Antibody variants against a Helicobacter CheX-like protein

A glutamate sits on a helix of the target, a chemotaxis phosphatase CheX-like domain-containing protein from Helicobacter. It belongs to a largely helical site that mixes charged and hydrophobic side chains, and the binder facing that site is an antibody Fv.

Target sequence: MEVIKESFFEVIKDSISVKPEESIIPLKKGYLTSIEMIGRETNVLLVFNKPFLKTMCLNFLGDENPSDDALEDMARELANLTVGHAKVIAQERKINFNISTPEFLGIRVIKDYDQGIHFRLKGSGHCSIFLRSSK

Starting Fv: VH: EVQLVESGGGLVQPGGSLRLSCAASGFTFSISYMNWVRQAPGKGLEWVGQIENKYFLYTTHYAESVKGRFTISRDDSKNSLYLQMNSLKTEDTAVYYCARQFDKPSGFDYWGQGTTVTVSS VL: DIVMTQTPLSLSVTPGQPASISCKSSQSLLDSNGYNELNWVLQKPGQSPQRLIYEASKRASGVPDRFSGSGSGTDFTLKISRVEAEDVGVYYCMQSYDGYTFGQGTKLEIK

The predicted pose of the binder on its target:
């Protein structure tokens, strides 16, 4: 979890020039994306609300009016960047794992997870990152 | 407004070298995957190569036809993509486009206007 | 390498009529998550290429809904429900499953 948190802060900071704030309030409903840490039997589940994804689309792509497909695409790429970069950070610390490609699961409510970390942007943007055993 | 502007095209002799540039604006360049695509006169599109973002260590990929002769690089502090072309052949004559790619599995969502390279004696 | 084959290579259509372009790949473009890594690109006369369709059926931003993509695995189709004068140009399919490979192109003309 710690390398994933570190990676997420870097990705968001580079994108919008501000670190997201850590929150104790989980976002359990939103744009749900899954990516597997292969060899660790763990799924990383990222949940974003629409304002979070709109902020990212504006800053990453220059897209002021993203479509629903663009929001879905952004959710998948944020998962890929976060967990992909976490893999690089972990390798520097002698920890190795592979990752799957990200899968968008829809606008969903997450009900079952082992751990979670939660973030806010200034405004109404929320994200949560959950770990769940893939077994 | 997203903009990609290629430059550095021109006339060059076979065996020569040329460096193309692509200036980017209106989006976060440092997180984008960037590509070069070329189009020979009267022909279709041919992918040349790709450079990944900083999060994947700027890894490069090349079409077999240019591997070992072409080098893609980027400077994120200048929002710039580069194509170094060495050992040029007449079959490298084309319009060269830079293209933005948001994620690896999808296509190229924005293309520049192109710059023309002519390799001729 | 994945070979992309388009048919027809040329198409002449009366305005307001439908058009259909086929693209076949030498191997499946369906990834392990169920996404088809197939794109459609339009190059209008004198212009740079532009993305129309990605993931076989998703329309790029600003693309009219008269454009639709379908298909899975090795067989893909681009349809235009009612061709307009601004639709003229060369249409390319492109696979993004393993590297990037374009089809030969299909030239669309107004009859």
């Amino acid at each position: 979890m710690e390398v994933i948190k570190e990676s997420f802060f870097e990705v968001i900071k580079d994108s919008i020039s501000v670190k997201p704030e850590e929150s104790i309030i989980p976002l359990k409903k939103g744009y749900l994306t899954s990516i597997e840490m292969i060899g660790r039997e763990t799924n990383v589940l990222l949940v974003f609300n629409k304002p979070f994804l709109k902020t990212m689309c504006l800053n990453f792509l220059g897209d002021e009016n993203p479509s629903d497909d663009a929001l879905e695409d952004m959710a998948r790429e944020l998962a890929n960047l976060t967990v992909g970069h976490a893999k690089v950070i972990a390798q520097e610390r002698k920890i190795n794992f592979n990752i799957s490609t990200p899968e968008f699961l829809g606008i969903r409510v997450i009900k079952d997870y082992d751990q979670g970390i939660h973030f806010r942007l200034k405004g109404s943007g929320h994200c949560s990152i959950f770990l769940r055993s893939s077994k | 407004e997203v903009q990609l502007v290629e430059s550095g095209g021109g006339l060059v002799q076979p065996g020569g070298s040329l460096r193309l540039s692509c200036a980017a604006s209106g989006f976060t360049f440092s997180i984008s995957y960037m590509n070069w695509v070329r189009q020979a006169p009267g022909k279709g599109l041919e992918w040349v190569g790709q450079i990944e973002n900083k999060y994947f260590l700027y890894t490069t990929h090349y079409a077999e036809s240019v591997k070992g002769r072409f080098t893609i690089s980027r400077d994120d502090s200048k929002n710039s993509l580069y194509l170094q072309m060495n050992s040029l052949k007449t079959e490298d004559t084309a319009v060269y486009y830079c293209a933005r790619q948001f994620d690896k599995p999808s296509g190229f969502d924005y293309w520049g206007q192109g710059t023309t390279v002519t390799v001729s004696s | 390498d994945i070979v992309m084959t388009q048919t027809p290579l040329s198409l002449s259509v009366t305005p307001g009529q439908p058009a259909s372009i086929s693209c076949k790949s030498s191997q499946s473009l369906l990834d392990s998550n169920g996404y088809n890594e197939l794109n459609w690109v339009l190059q209008k006369p004198g212009q740079s290429p532009q993305r129309l369709i990605y993931e076989a059926s998703k329309r790029a931003s600003g693309v009219p809904d008269r454009f639709s993509g379908s298909g899975s695995g090795t067989d893909f189709t681009l349809k235009i429900s009612r061709v307009e004068a601004e639709d003229v140009g060369v249409y390319y399919c492109m696979q993004s499953y393993d590297g990037y490979t374009f089809g030969q192109g299909t030239k669309l003309e107004i009859k």

Every structure and outcome here is a computer prediction, with no experiment to confirm it. Binder residues are marked HC for the heavy chain or LC for the light chain, and unmarked residues are the target's. Numbering runs sequentially along each chain and follows no antibody scheme. Each trial makes one swap in the incumbent, the best design so far.

HC Y55, in CDR-H2, rests against the target's V11, D14 and H85 and hydrogen-bonds to D14. Is the HC Y55N variant predicted to be a stronger or weaker binder than the incumbent? Weaker. Its placement on the target is uncertain, but asparagine is probably too short to stand in for the ring and its hydroxyl.

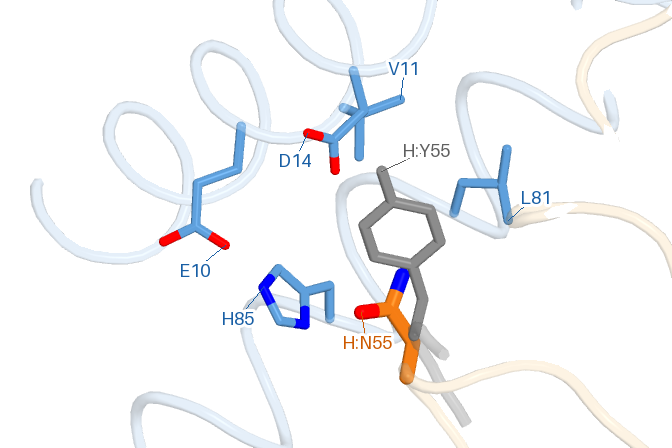
HC Y55N is laid onto the incumbent's pose, with the old side chain gray, the new one orange and target residues, including V11, D14 and H85, blue. Only one of the repeated predictions is pictured each time, with dashes for its possible hydrogen bonds; the text goes by what most predictions agree on, which may be fewer bonds.

HC F102, in CDR-H3, nestles among the target's L61, D73, M74 and E77. Does HC F102L reduce predicted affinity? Yes, it seems to decrease. No reliable pose emerges. Leucine is still hydrophobic, so the loss may reflect the missing breadth of the flat ring.

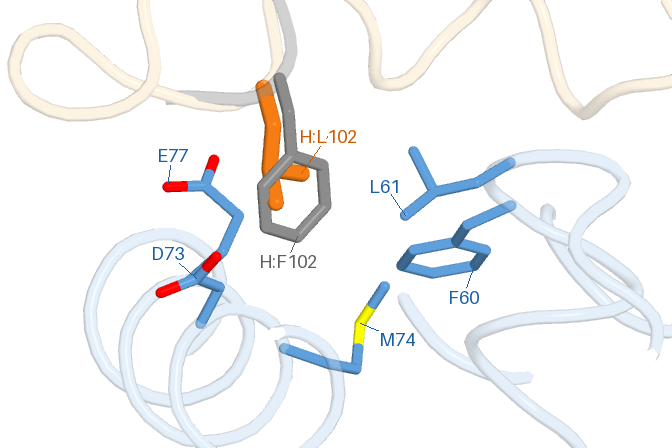
HC F102L is shown with target F60, L61, D73, M74 and E77.

LC Y35, in CDR-L1, lies against the target's R76 and hydrogen-bonds to the backbone of F104. Is modelled binding better after LC Y35W, or not? It is worse, and the new contacts cannot be trusted. Tryptophan is bulkier and lacks the hydroxyl, so it may be unable to keep that backbone bond.

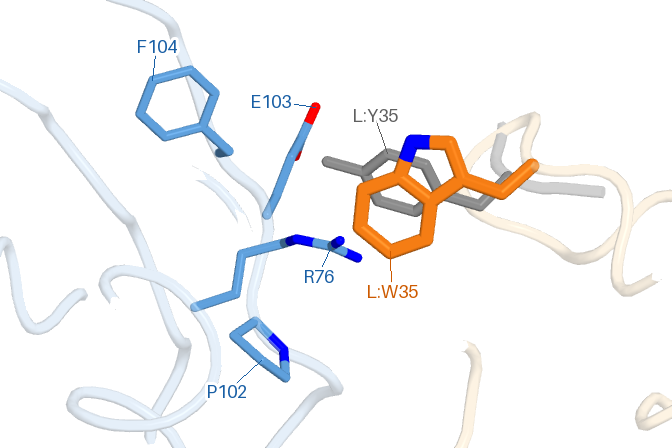
LC Y35W is shown with target R76, P102, E103 and F104.

HC Y33, in CDR-H1, hydrogen-bonds to the target's E77. Is predicted binding enhanced by HC Y33Q? No, it is diminished, and the pose is in doubt. Glutamine can also donate a hydrogen bond, but this shorter, neutral side chain may engage the glutamate poorly.

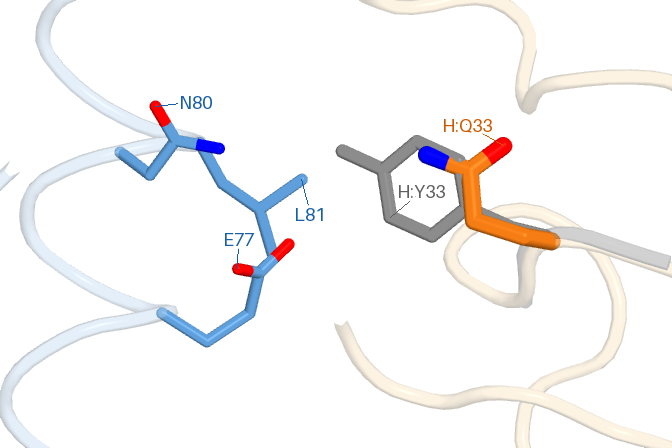
HC Y33Q is shown with target E77, N80 and L81.

HC Y55M replaces the tyrosine that touches the target's V11, D14 and H85. Should this variant bind more strongly or more weakly than the incumbent? More weakly, by the prediction, which settles on no firm pose. Methionine offers bulk but cannot donate a hydrogen bond to D14, a plausible reason for the loss.

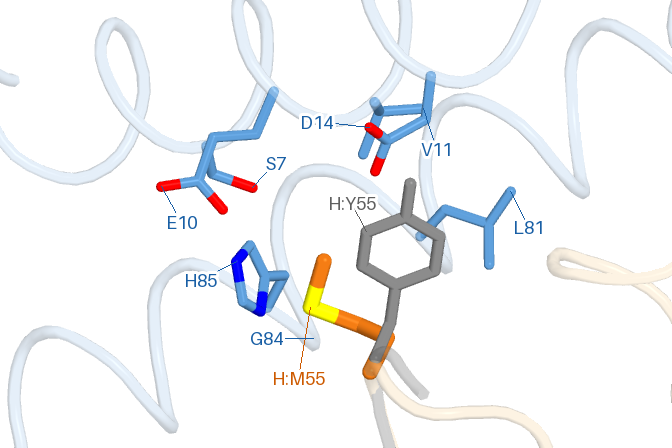
HC Y55M is laid onto the incumbent's pose near target V11, D14, L81 and H85.

HC R100, in CDR-H3, leans on the target's L61 and hydrogen-bonds to its backbone. Does HC R100M reduce computed affinity? No, it seems steady, and the incumbent stays. Methionine only grazes L61, and HC F27 loses its own contact with that leucine. The contacts do not explain why these losses cost so little.

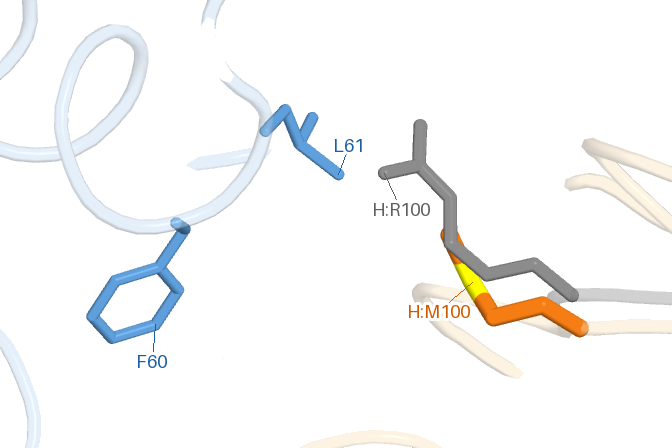
HC R100M is shown with target F60 and L61.

HC F27, in CDR-H1, sits against the target's L61 in the incumbent. Is predicted binding better after HC F27E? No, it is worse, with no dependable pose. The likely trouble is that a charged carboxylate makes a poor partner for a hydrophobic leucine.

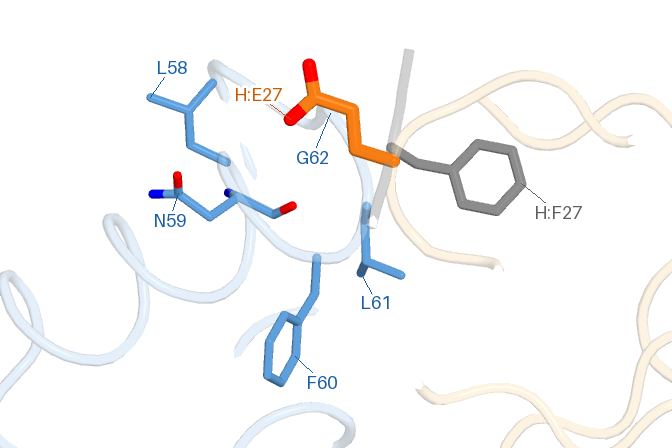
HC F27E is shown with target N59, F60, L61 and G62.

HC F102Y adds a hydroxyl to the ring lodged among the target's L61, D73, M74 and E77. Does it enhance modelled binding? No, binding is diminished. The variant cannot be placed with confidence, but there may be no room for the hydroxyl, or no well-positioned partner to repay its burial.

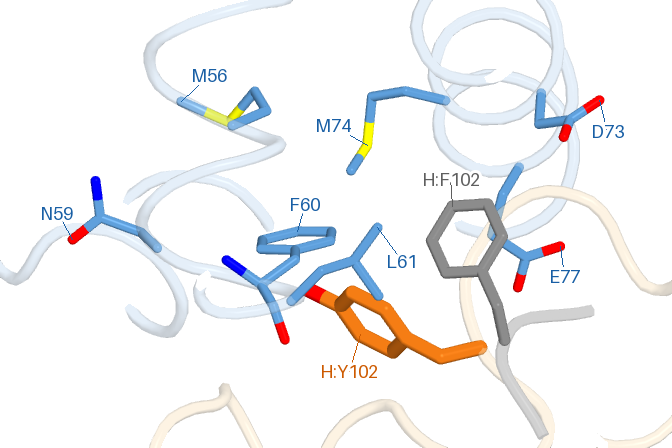
HC F102Y is laid onto the incumbent's pose near target F60, L61, D73, M74 and E77.

LC Y54, a framework residue, touches the target's D73 and hydrogen-bonds to it. Is LC Y54E a stronger or weaker binder in the prediction? Weaker. Its geometry is unresolved, though trading a hydrogen-bond donor for a negative charge beside an aspartate would be expected to cause repulsion.

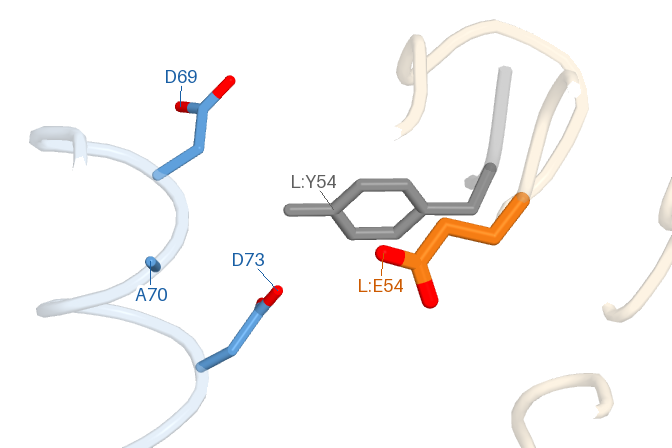
LC Y54E is shown with target D69, A70 and D73.

HC D103, in CDR-H3, presses against the target's E77, which carries the same charge. Does HC D103N reduce predicted affinity? No, it seems to increase, and this variant becomes the incumbent. Asparagine keeps the contact with E77, while HC Y33 loses its hydrogen bond to that residue. Removing a repulsive charge with little change of shape probably outweighs the lost bond.

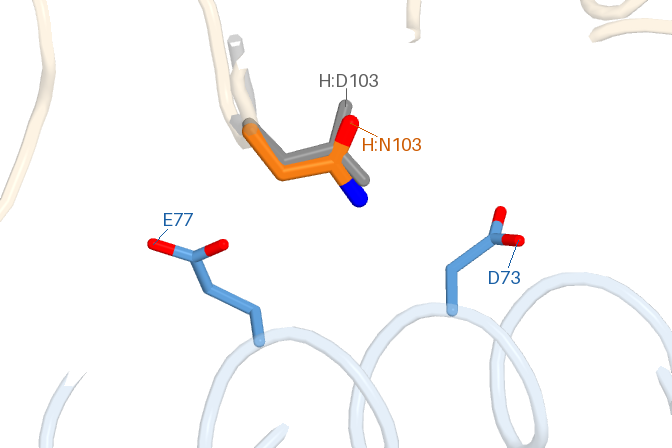
HC D103N is shown with target D73 and E77.

Next door, HC K104 has no consistent contact with the target. Is computed binding better after HC K104P, or not? It is far worse, and no trustworthy pose remains. Lost contacts at this position cannot explain that. Proline restricts the backbone and removes its amide hydrogen, so it may distort the loop that presents HC F102 and HC N103.

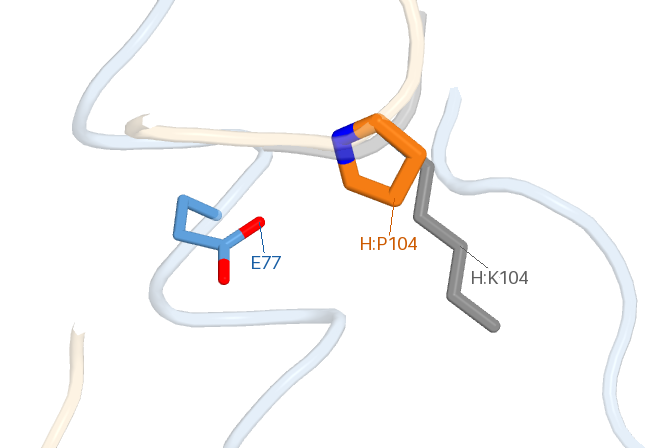
HC K104P is shown with target E77.

HC G26, in CDR-H1, just brushes the target's L61 and G62. Is predicted binding enhanced by HC G26N? No, it is essentially unaltered, and the swap is not kept. Asparagine makes only glancing contact with G62, which suggests a rim position with space to spare and little to grip.

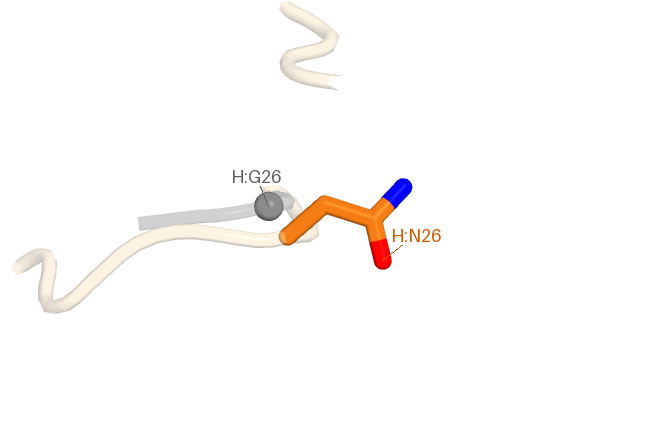
HC G26N is shown with no target residue near enough to draw.

HC Y55Q puts an amide in place of the tyrosine that bonds to the target's D14 and covers V11 and H85. Is this variant modelled as stronger or weaker than the incumbent? Neither, it is about on par, so tyrosine stays. Glutamine hydrogen-bonds to D14, lies against H85 and adds a backbone hydrogen bond with it. Elsewhere, HC T28 meets S15 and HC Y33 regains its bond to E77. Glutamine may combine the reach that asparagine lacks with the donor that methionine lacks, although those swaps were made without HC D103N.

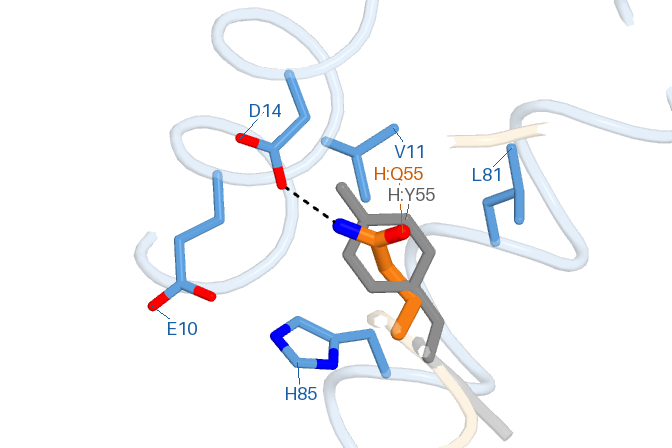
HC Y55Q is shown with target E10, V11, D14, L81 and H85.

LC N33, in CDR-L1, hydrogen-bonds to the target's T101 side chain and to the backbone of T101 and P102, and it rests on E103. Does LC N33D reduce predicted affinity? Yes, it seems to fall sharply, leaving the pose uncertain. Aspartate cannot donate hydrogen bonds to backbone carbonyls, and it would bring a negative charge near E103. Both effects probably contribute.

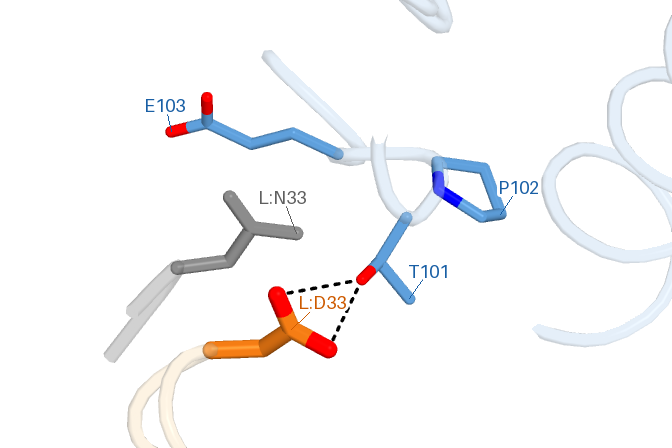
LC N33D is shown with target T101, P102 and E103.

In the present incumbent, HC Y33 only skims the target's E77 and N80. Is modelled binding better after HC Y33R, or not? Better, yes, and the swap joins HC D103N in a new incumbent. Arginine forms a salt bridge with E77. Its length and positive charge likely supply what glutamine could not at this position.

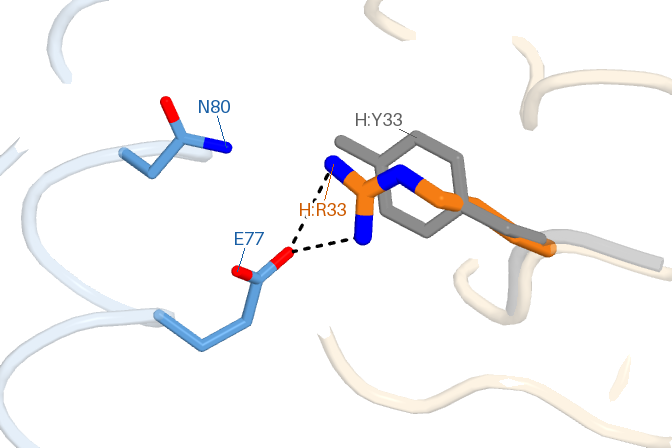
HC Y33R is shown with target E77 and N80.

HC F102 now contacts the target's F60 as well as L61, D73, M74 and E77. Is computed binding enhanced by HC F102V? No, it is diminished. Valine still reaches L61 and E77 but gives up F60, D73 and M74. Taken with leucine and tyrosine, this suggests a space closely matched to an unadorned phenyl ring.

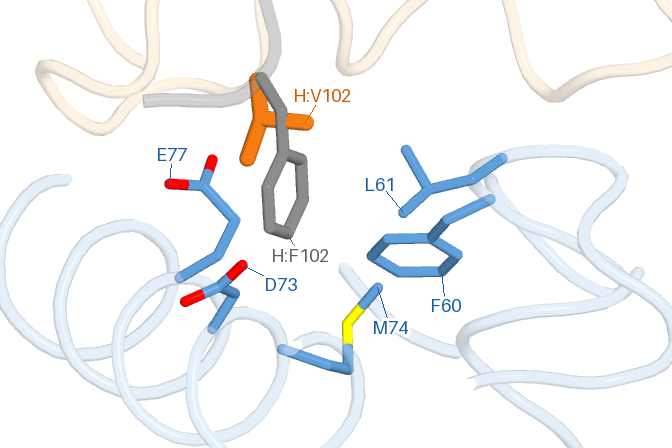
HC F102V is shown with target F60, L61, D73, M74 and E77.

LC E37, in CDR-L1, makes no lasting contact with the target. Is LC E37Y predicted to be a stronger or weaker binder than the incumbent? Stronger, and the swap is kept. The tyrosine only just reaches T101. Meanwhile LC Y35 gains contact with E103, HC F56 loses contact with N80, and LC N33 loses its bond to the P102 backbone. These mixed changes do not clearly explain the gain, though shedding a negative charge near a largely acidic site may help.

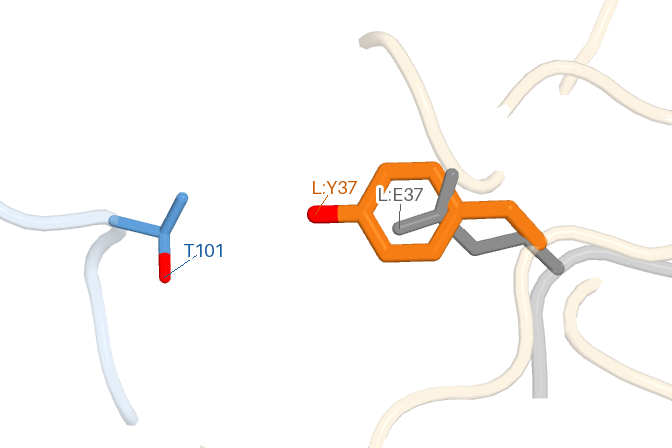
LC E37Y is shown with target T101.

The best design overall therefore carries HC Y33R, HC D103N and LC E37Y. It is predicted to bind far better than the start, and its interface is modelled with confidence.

Final Fv: VH: EVQLVESGGGLVQPGGSLRLSCAASGFTFSISRMNWVRQAPGKGLEWVGQIENKYFLYTTHYAESVKGRFTISRDDSKNSLYLQMNSLKTEDTAVYYCARQFNKPSGFDYWGQGTTVTVSS VL: DIVMTQTPLSLSVTPGQPASISCKSSQSLLDSNGYNYLNWVLQKPGQSPQRLIYEASKRASGVPDRFSGSGSGTDFTLKISRVEAEDVGVYYCMQSYDGYTFGQGTKLEIK

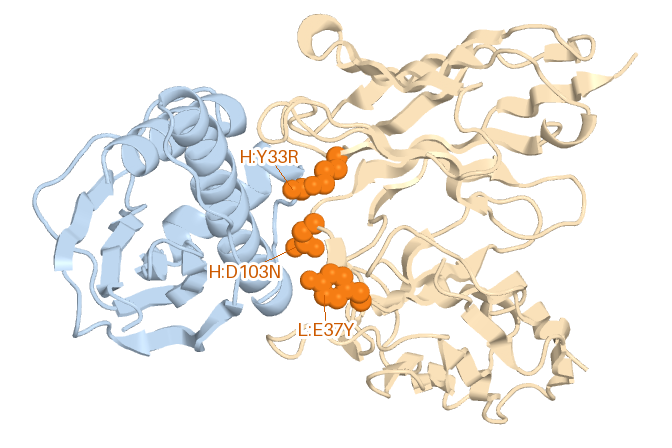
The whole final complex is shown with the target pale blue, the binder pale orange and the side chains that differ from the start as orange spheres.

What, then, does this target want from a binder? Around its E77, the predictions favor a long, positive side chain at HC 33 and a neutral amide over an acid at HC 103. They also favor tyrosine over glutamate at LC 37, for less obvious reasons. In the patch formed by the target's F60, L61 and M74, they prefer phenylalanine at HC 102 to every alternative tried, with HC F27 covering L61 alongside it.

The predictions also favor well-placed hydrogen-bond donors: LC N33 for the target's T101, LC Y35 for the F104 backbone, LC Y54 for D73, and tyrosine or glutamine at HC 55 for D14. The salt bridges from HC K54 to D14, LC E55 to R76 and LC K58 to D73 belong to the modelled interface too, though no trial tests them. HC 26 tolerates asparagine and HC 100 tolerates methionine, without gain.

The predictions weigh most heavily against an acid at LC 33 and a proline at HC 104. They also disfavor acids at HC 27 and LC 54, tryptophan at LC 35, glutamine at HC 33, and asparagine or methionine at HC 55. Overall, they favor a binder that keeps its close-fitting rings, preserves the shape of CDR-H3, and meets the target's acids with donors or positive charge.